Scientist: The problem at this site is that grease and charge sit side by side. The target is a ribbon-helix-helix domain-containing protein from Labrys. Its helices offer a nonpolar patch of Leu55, Val59, Leu61 and Leu62, with Glu27, Glu41 and Arg45 close by, and a loop around Ile67 to Pro69 at the edge. A nanobody has to satisfy both characters at once. Here is the target: MRIAGHSTTVRLEAAFWQVLDEMARREGLSTSRLISVLYEEALERHGAAPNFASLLRTVCLLYRGMIPPEG
And this is the starting nanobody, our first baseline, numbered sequentially along the chain: QVQLQESGGGLVQPGGSLRLSCAASGRSISDNAVSWFRQAPGKEREFVATASTSGSNTFYADSVQGRFTVSRDNAKNTVYLQMNSLKPEDTAVYYCAILVRYSPGSYGVYWGQGTQVTVSS

The two are predicted to dock like this:
Amino acid sequence: MRIAGHSTTVRLEAAFWQVLDEMARREGLSTSRLISVLYEEALERHGAAPNFASLLRTVCLLYRGMIPPEG
Amino acid sequence: QVQLQESGGGLVQPGGSLRLSCAASGRSISDNAVSWFRQAPGKEREFVATASTSGSNTFYADSVQGRFTVSRDNAKNTVYLQMNSLKPEDTAVYYCAILVRYSPGSYGVYWGQGTQVTVSS
């Protein structure tokens, strides 16, 4: 996987990948591009992105909270 | 640009109740879902509950279902977590968080400072 032009590995449970894919589709982005945007935002605010997998899990959980589950 | 502050934590006996508040400043949160997370010592931060943007839909972690209730007061720009029937395993620092969409495809997560909840005899 490439994030912000870099090759890297992000370890997440399959359910979180499904949420990231849905989020990317709604934004008209590839999943890799969405993840790169989130990474760049973390760098911009904090100067670093430690524990990026934890950030992605948090984003997924919050995103699910913004959109009710489909029956 | 948004700032979140949790309050209402404390020490309580098993079976007791607490109400946490998540007060926002810097912007209205009426268009944001607000979620509660908690982190016990030595554990990863875990999801607790979410109030949707309308305040009518909520989601709870299985471990708190039936005991915790989330609510929203948009006039006060605040979300609450009512915690009943508290157990020692509920001991943690509780955080509220929102996901802000700055523009299409651009998101950021904002966290509060946290409030300690300790459930002990």
């Amino acid at each position: 996987m490439r994030i912000a032009g870099h090759s890297t590995t992000v370890r997440l449970e399959a359910a979180f990948w499904q949420v990231l894919d849905e989020m990317a589709r709604r934004e008209g982005l590839s999943t890799s591009r969405l993840i790169s945007v989130l990474y760049e935002e973390a760098l911009e605010r904090h100067g670093a992105a430690p524990n990026f997998a934890s950030l992605l899990r948090t984003v997924c959980l919050l995103y699910r909270g913004m959109i009710p589950p489909e029956g | 640009q948004v700032q979140l502050q949790e309050s209402g934590g404390g020490l309580v006996q098993p079976g007791g109740s607490l109400r946490l508040s998540c007060a926002a400043s810097g912007r209205s949160i009426s268009d944001n879902a607000v979620s509660w997370f908690r982190q016990a010592p030595g554990k990863e931060r875990e999801f607790v509950a979410t109030a949707s943007t309308s305040g009518s839909n909520t989601f709870y972690a299985d471990s708190v279902q039936g005991r915790f209730t989330v609510s929203r007061d948009n006039a006060k720009n605040t979300v609450y977590l009512q915690m009943n029937s508290l157990k020692p395993e509920d001991t943690a620092v509780y955080y509220c968080a929102i996901l802000v969409r700055y523009s299409p495809g651009s998101y950021g997560v904002y966290w509060g400072q946290g409030t300690q909840v300790t459930v002990s005899s």

Colleague: One caution applies throughout: the structures are computed models, and every shift in binding is a prediction, not a measurement. Most mutations come in pairs, so a result belongs to the pair unless something separates them.

Scientist: Take p.Gly105Ile/p.Val109Tyr, both in CDR3. In the baseline, the backbone of binder Gly105 hydrogen-bonds to target Glu27, and binder Val109 sits against target Leu55 and Leu62. What happens?

Colleague: The pair is predicted to be deleterious, so the baseline stays. The model can't place either new side chain reliably, so there are no new contacts to read. One possible reason is size: both replacements are much bulkier than what they replace.

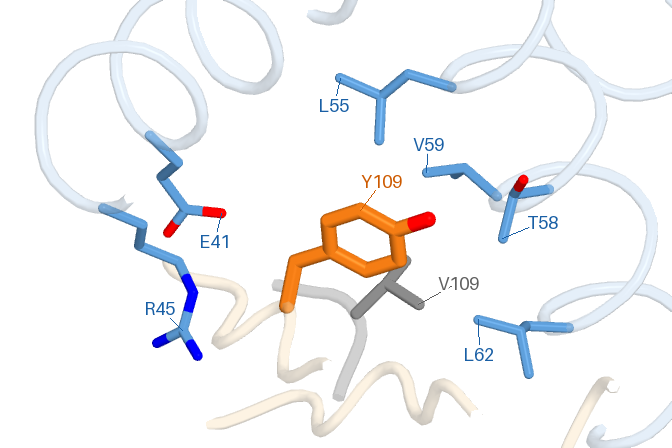
Close-up of p.Val109Tyr near target residues Glu41, Arg45, Leu55, Thr58, Val59 and Leu62, with the old side chain gray, the new one orange and the target's residues blue. These views use one predicted model apiece and draw its polar contacts as dashes; some don't hold up in repeat predictions, and the text doesn't count them.

Scientist: Next is p.Ser35Arg/p.Phe59Asp. Binder Ser35, in CDR1, only grazes target Leu62, while Phe59, in CDR2, lightly meets target Arg64 and Gly65.

Colleague: Binding is expected to suffer; this design is deleterious and isn't carried forward. Neither new residue has a dependable position in the model. Both mutations bring charge close to the nonpolar Leu61 and Leu62 region, which probably costs more than it returns.

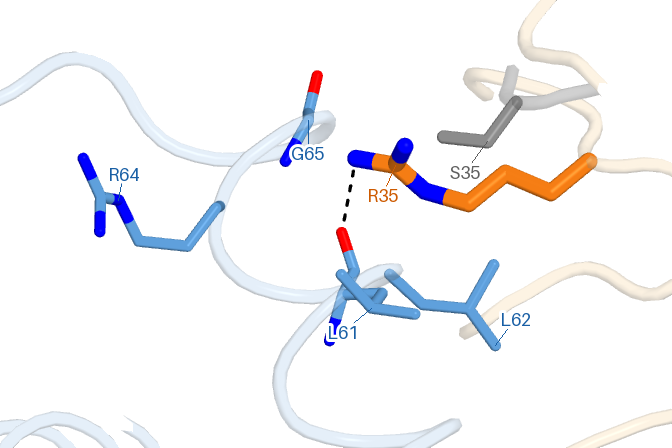
Close-up of p.Ser35Arg, with target residues Leu61, Leu62, Arg64 and Gly65.

Scientist: What about p.Asn57Trp/p.Leu99Asp? Asn57 of CDR2 makes slight contact with target Pro68. Leu99 of CDR3 is far more involved, lying against target Val59, Leu62, Tyr63 and Met66.

Colleague: Deleterious again, by prediction, and the baseline is unchanged. The new residues can't be located with confidence. An acid in place of Leu99 would put a negative charge among nonpolar neighbours, a likely penalty, though the tryptophan's share is unknown.

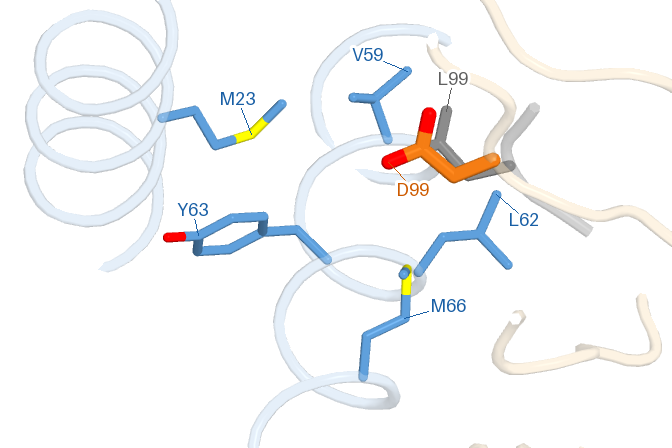
Close-up of p.Leu99Asp, with target residues Met23, Val59, Leu62, Tyr63 and Met66.

Scientist: Now p.Ser54Ile/p.Tyr102Leu. Ser54, in CDR2, has no lasting contact with the target. Tyr102, in CDR3, lightly touches target Glu41 and Arg45.

Colleague: This design is predicted to be strongly beneficial and becomes the baseline. Leu102 now rests firmly against target Glu41, while Ile54 still has no steady partner. The closer fit at 102 may contribute, but the contacts don't account for so large a gain, and the pair isn't separated.

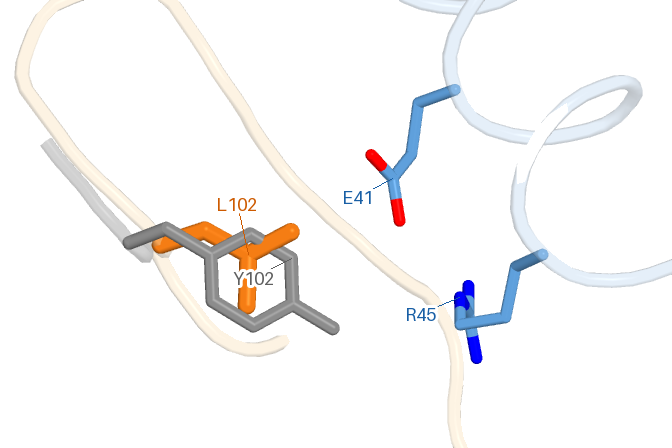
Close-up of p.Tyr102Leu, with target residues Glu41 and Arg45.

Scientist: On that new baseline, consider p.Ser52Ala/p.Gly108Ala. Ser52 of CDR2 sits against target Gly65, and Gly108 of CDR3 skims target Glu41 and Arg45.

Colleague: The prediction is beneficial, and the baseline moves to this design. Ala52 keeps its contact with Gly65, and Ala108 now lies against Arg45. Nearby, binder Tyr110 gains a hydrogen bond to Arg45, while the backbone of Val109 loses one to the same residue. The added methyl at 108 plausibly gives Arg45 more surface to rest on.

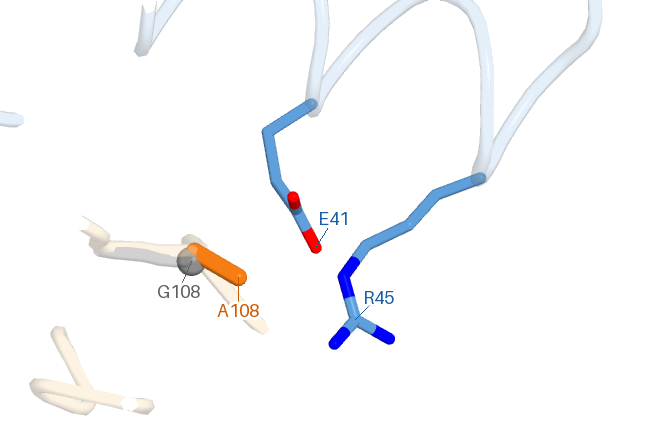
Close-up of p.Gly108Ala, with target residues Glu41 and Arg45.

Scientist: Then p.Ser35Met/p.Gly105Ser. Ser35 now sits against target Leu62, and the backbone of Gly105 still hydrogen-bonds to target Glu27.

Colleague: Strongly deleterious, according to the predictions, so the baseline holds. The model gives no trustworthy placement for either replacement. Position 105 has now lost with both a large and a small side chain, which suggests that glycine's lack of one matters there, though each test had a partner mutation.

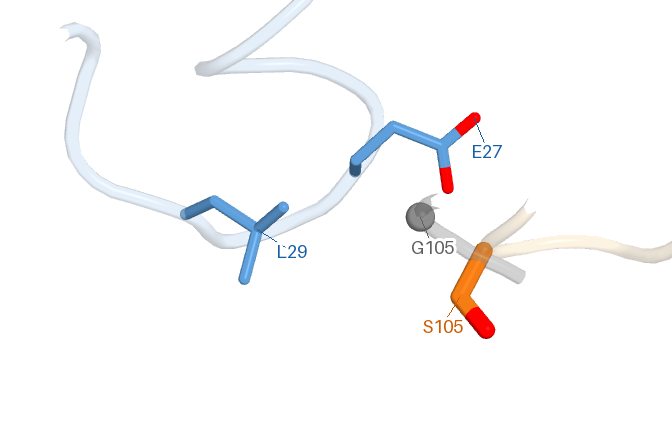
Close-up of p.Gly105Ser, the variant laid onto the earlier design's pose, with target residues Glu27 and Leu29.

Scientist: How does p.Phe59Tyr/p.Leu102Tyr compare? Phe59 currently lies against target Leu61 and Arg64, and Leu102 against target Glu41.

Colleague: It is predicted to be strongly deleterious, and the baseline remains. Tyr102 stays on Glu41 and even adds a hydrogen bond to it. Tyr59, however, leaves Leu61 and Arg64 for a faint touch on target Pro69. The lost nonpolar contact at 59 is a likely part of the cost, but returning 102 to tyrosine may matter too.

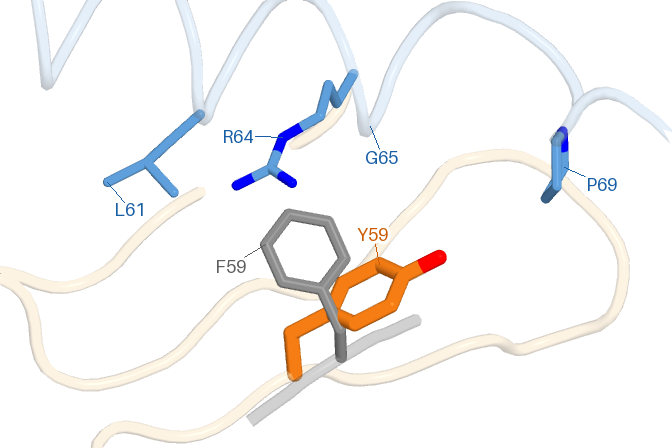
Close-up of p.Phe59Tyr, with target residues Leu61, Arg64, Gly65 and Pro69.

Scientist: Position 59 again, in p.Phe59Val/p.Pro104Tyr. Phe59 has the same two target partners, and Pro104, in CDR3, just reaches target Glu27.

Colleague: That design is also predicted to be deleterious; nothing is carried forward. Val59 has no steady contact with the target, and Tyr104 touches Glu27 as lightly as proline did. Valine is probably too small to replace phenylalanine's contacts.

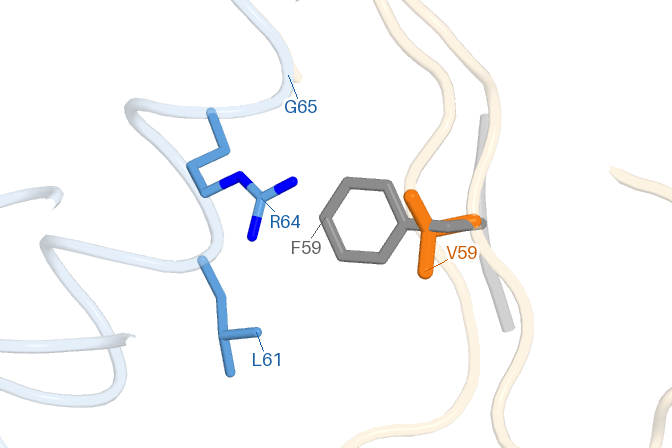
Close-up of p.Phe59Val, with target residues Leu61, Arg64 and Gly65.

Scientist: And p.Ser56Gly/p.Val109Tyr? The side chain of Ser56, in CDR2, hydrogen-bonds to the backbone of target Ile67. Val109 lies against target Leu55, Thr58 and Leu62.

Colleague: A strongly deleterious result is predicted, so the baseline stands. Neither residue is placed reliably. Glycine has no side chain with which to make the serine's hydrogen bond, and tyrosine brings bulk and a polar hydroxyl to a mostly nonpolar spot. Either could hurt.

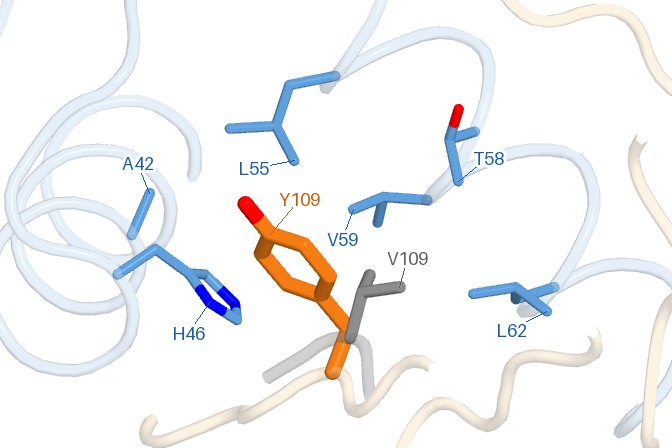
Close-up of p.Val109Tyr, with target residues Ala42, His46, Leu55, Thr58, Val59 and Leu62.

Scientist: Consider the smaller replacements p.Val34Ala/p.Ser106Gly. Val34 of CDR1 has a light contact with target Leu62, and Ser106 of CDR3 has light ones with target Val37 and Glu41.

Colleague: The design is predicted to be deleterious, and the baseline doesn't change. Ala34 keeps its light touch, while Gly106 keeps Val37 but loses Glu41. Binder Ser56 even gains a hydrogen bond to the backbone of target Arg64. These small shifts don't clearly explain the loss.

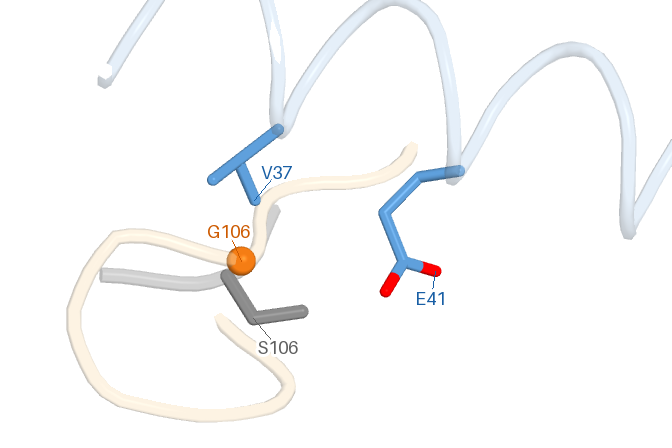
Close-up of p.Ser106Gly, with target residues Val37 and Glu41.

Scientist: What does p.Ser56Val/p.Tyr110Trp do? Ser56 still bonds to the backbone of target Ile67. Tyr110, in CDR3, both hydrogen-bonds to target Arg45 and lies against it.

Colleague: Predicted binding gets worse: deleterious, with no change of baseline. Val56 has no steady contact, and Trp110 covers Arg45 without the hydrogen bond. Binder Phe37 also loses target Leu61. Both mutations remove a polar group that was in use, which probably contributes.

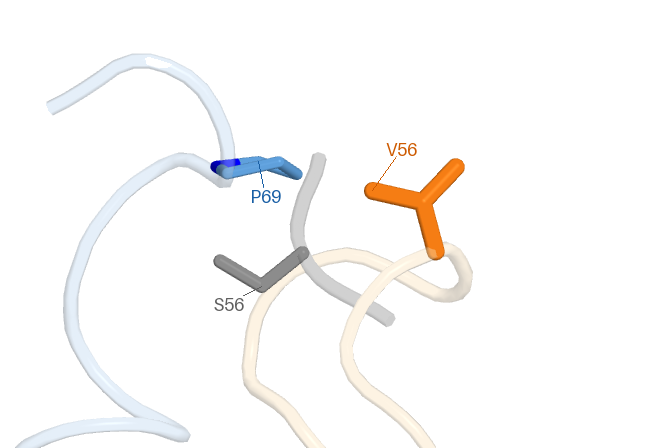
Close-up of p.Ser56Val, the old binder laid onto the new pose, with target residue Pro69.

Scientist: Now p.Asp31Gly/p.Thr50Gln. Asp31, in CDR1, brushes target Met66. Thr50, in CDR2, brushes target Leu61 and Gly65.

Colleague: The pair is predicted to be deleterious and is set aside. Gly31 still brushes Met66, and the side chain of Gln50 gains a hydrogen bond to the backbone of Leu61. Ala33 picks up target Leu62, but Ser35 loses it, and Phe37 and Phe59 both lose Leu61. The new polar contact likely doesn't repay the lost nonpolar ones.

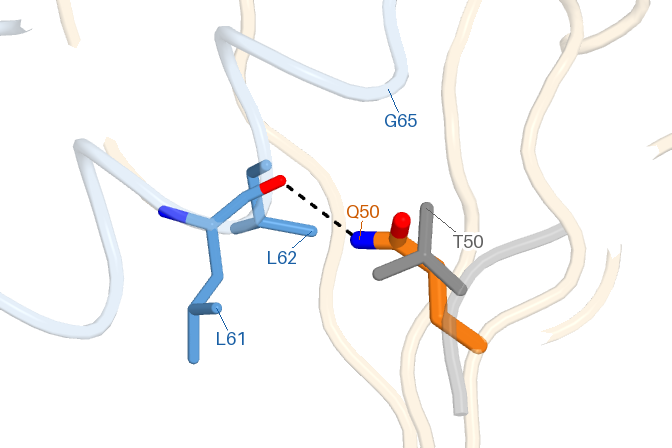
Close-up of p.Thr50Gln, with target residues Leu61, Leu62 and Gly65.

Scientist: Two alanines change in p.Ala33Thr/p.Ala97Ile. Ala33, in CDR1, sits against target Gly65, and Ala97, at the start of CDR3, slightly touches target Leu62.

Colleague: Strongly deleterious is the prediction, and the baseline is kept. The model doesn't settle on a position for either residue. Both replacements are larger, so crowding is a reasonable guess, but no more than that.

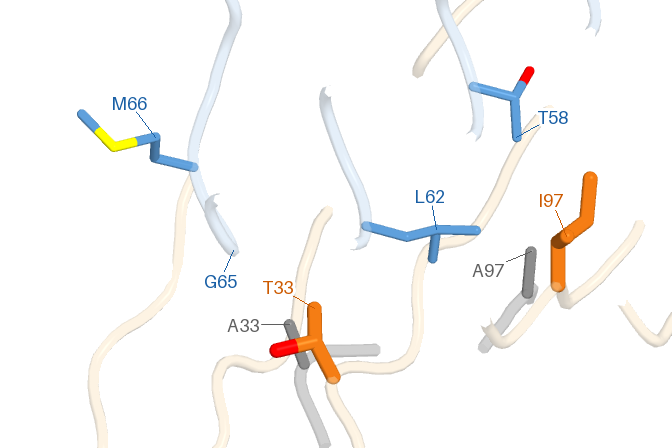
Close-up of p.Ala33Thr and p.Ala97Ile, with target residues Thr58, Leu62, Gly65 and Met66.

Scientist: Then p.Ala97Leu/p.Tyr110Asp puts an acid opposite target Arg45, where Tyr110 has its hydrogen bond and close contact. Ala97 has only that slight touch on target Leu62.

Colleague: Despite the opposite charges, the design is predicted to be strongly deleterious, so the baseline stays. Asp110 does form a salt bridge with Arg45, and Leu97 reaches target Thr58. There are gains elsewhere too: Ala33 on Leu62, and Val109's backbone and Trp111 on target His46. But Phe37 and Phe59 lose Leu61, and Phe59 also loses Arg64. Those lost aromatic contacts probably outweigh the new charge pair.

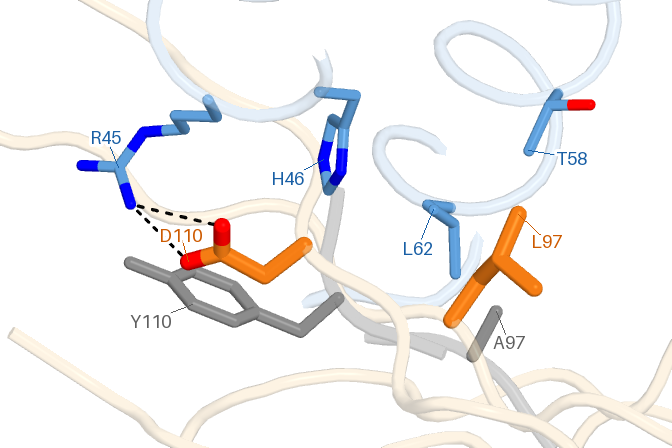
Close-up of p.Tyr110Asp and p.Ala97Leu, with target residues Arg45, His46, Thr58 and Leu62.

Scientist: What if alanines become glycines, as in p.Ala33Gly/p.Ala108Gly? Ala33 is against target Gly65 and Ala108 against target Arg45.

Colleague: Deleterious, the predictions say, and the baseline is retained. Gly33 only skims Leu62, Gly65 and Met66, Gly108 only skims Arg45, and Val109 loses target Thr58. Each mutation removes a methyl group, so less nonpolar contact is the likely reason.

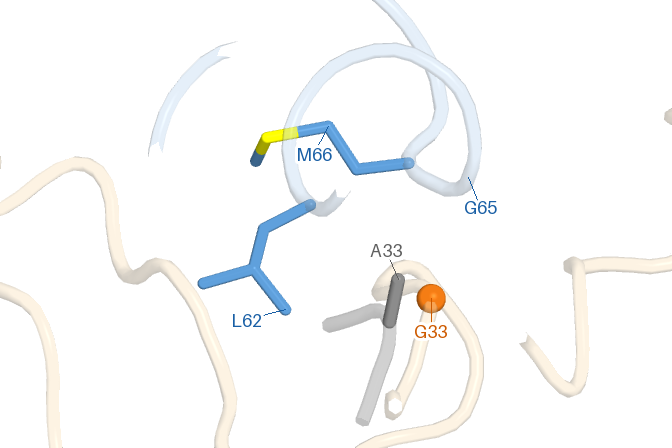
Close-up of p.Ala33Gly, with target residues Leu62, Gly65 and Met66.

Scientist: Next, p.Thr58Asn/p.Ser106Arg. Thr58 of the binder's CDR2 has no steady target contact, and Ser106 makes only light ones with target Val37 and Glu41.

Colleague: This one is predicted to be beneficial, and it becomes the baseline. Arg106 lies against Val37 and forms a salt bridge with Glu41, while Asn58 still contacts nothing steadily. Positive charge facing negative is the likely source of the gain, though the pair was never split.

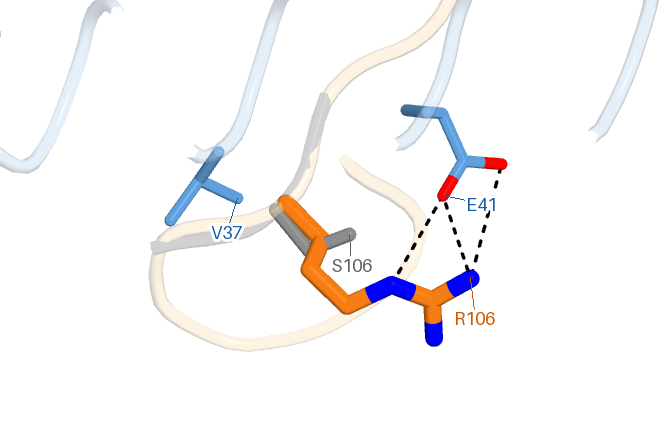
Close-up of p.Ser106Arg, with target residues Val37 and Glu41.

Scientist: And with that in place, p.Ser56Arg/p.Pro104Arg? Ser56 has its hydrogen bond to the backbone of target Ile67, and Pro104 a slight touch on target Glu27.

Colleague: Roughly neutral, by prediction, so the baseline isn't replaced. Arg56 gives up the hydrogen bond but lies against target Gly65 and Met66. The side chain of Arg104 hydrogen-bonds to the backbone of target Gly71. Binder Arg101 gains Pro69, while Leu99 loses Met66. Gains and losses may simply cancel.

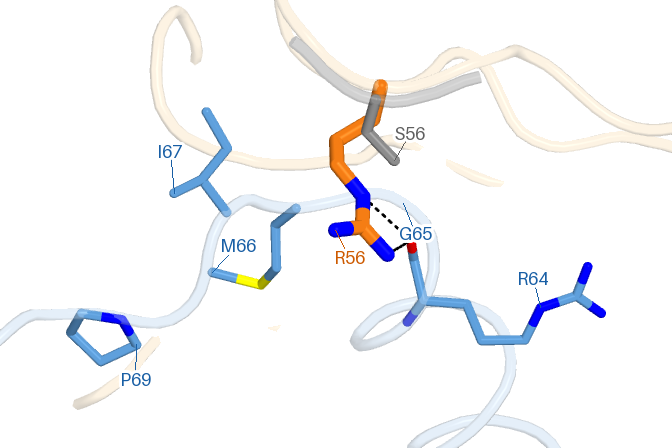
Close-up of p.Ser56Arg, with target residues Arg64, Gly65, Met66, Ile67 and Pro69.

Scientist: So which design ends up best overall?

Colleague: The one with p.Thr58Asn/p.Ser106Arg, which also carries p.Ser54Ile/p.Tyr102Leu and p.Ser52Ala/p.Gly108Ala. Against the start it is predicted to be strongly beneficial, and its modelled interface is confident. Whether it really binds is unknown. Its sequence: QVQLQESGGGLVQPGGSLRLSCAASGRSISDNAVSWFRQAPGKEREFVATAATIGSNNFYADSVQGRFTVSRDNAKNTVYLQMNSLKPEDTAVYYCAILVRLSPGRYAVYWGQGTQVTVSS

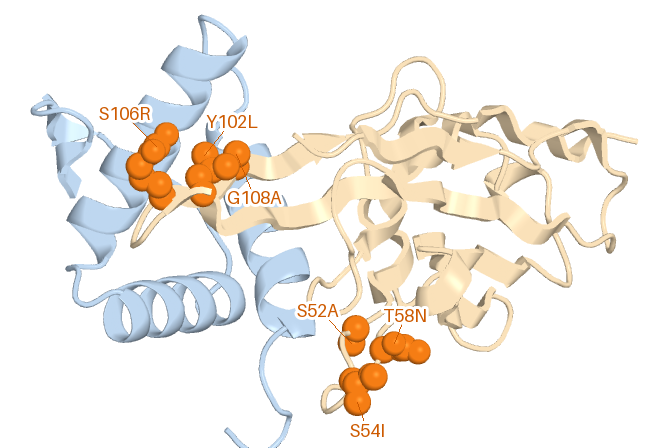
The whole final complex, target pale blue and binder pale orange, with the side chains that differ from the start as orange spheres.

Scientist: What, then, does this target want from a binder?

Colleague: The predictions favor a nonpolar core with charges matched around it. Phe37, Phe47, Phe59, Leu99 and Val109 cover the target's Leu55 to Met66 stretch. Position 59 favors phenylalanine: aspartate, tyrosine and valine all sat in losing pairs. Position 109 favors valine over tyrosine, which lost with two different partners, and an acid at 99 looks unwise.

Scientist: And the charged side?

Colleague: Arg101 and Tyr107 engage target Glu27 in the model, but neither was varied. Gly105 adds a backbone hydrogen bond there and seems best left as glycine. Arginine at 106 suits Glu41, and leucine at 102 appears in the favored designs. For target Arg45, keep Tyr110, since tryptophan and aspartate both lost, and prefer alanine to glycine at 108.

Scientist: Where does size matter most?

Colleague: Alanine looks right at 33, where threonine and glycine both lost, and at 97, where isoleucine and leucine did. Serine at 35 is favored over arginine or methionine. At 56, serine's hydrogen bond looks useful, yet arginine was about neutral, so that position may be more tolerant. Avoid bulk in tight spots, charge in the nonpolar core, and any new polar contact that costs the phenylalanines their hold on Leu61. Because the mutations were paired, these are leanings, not proofs.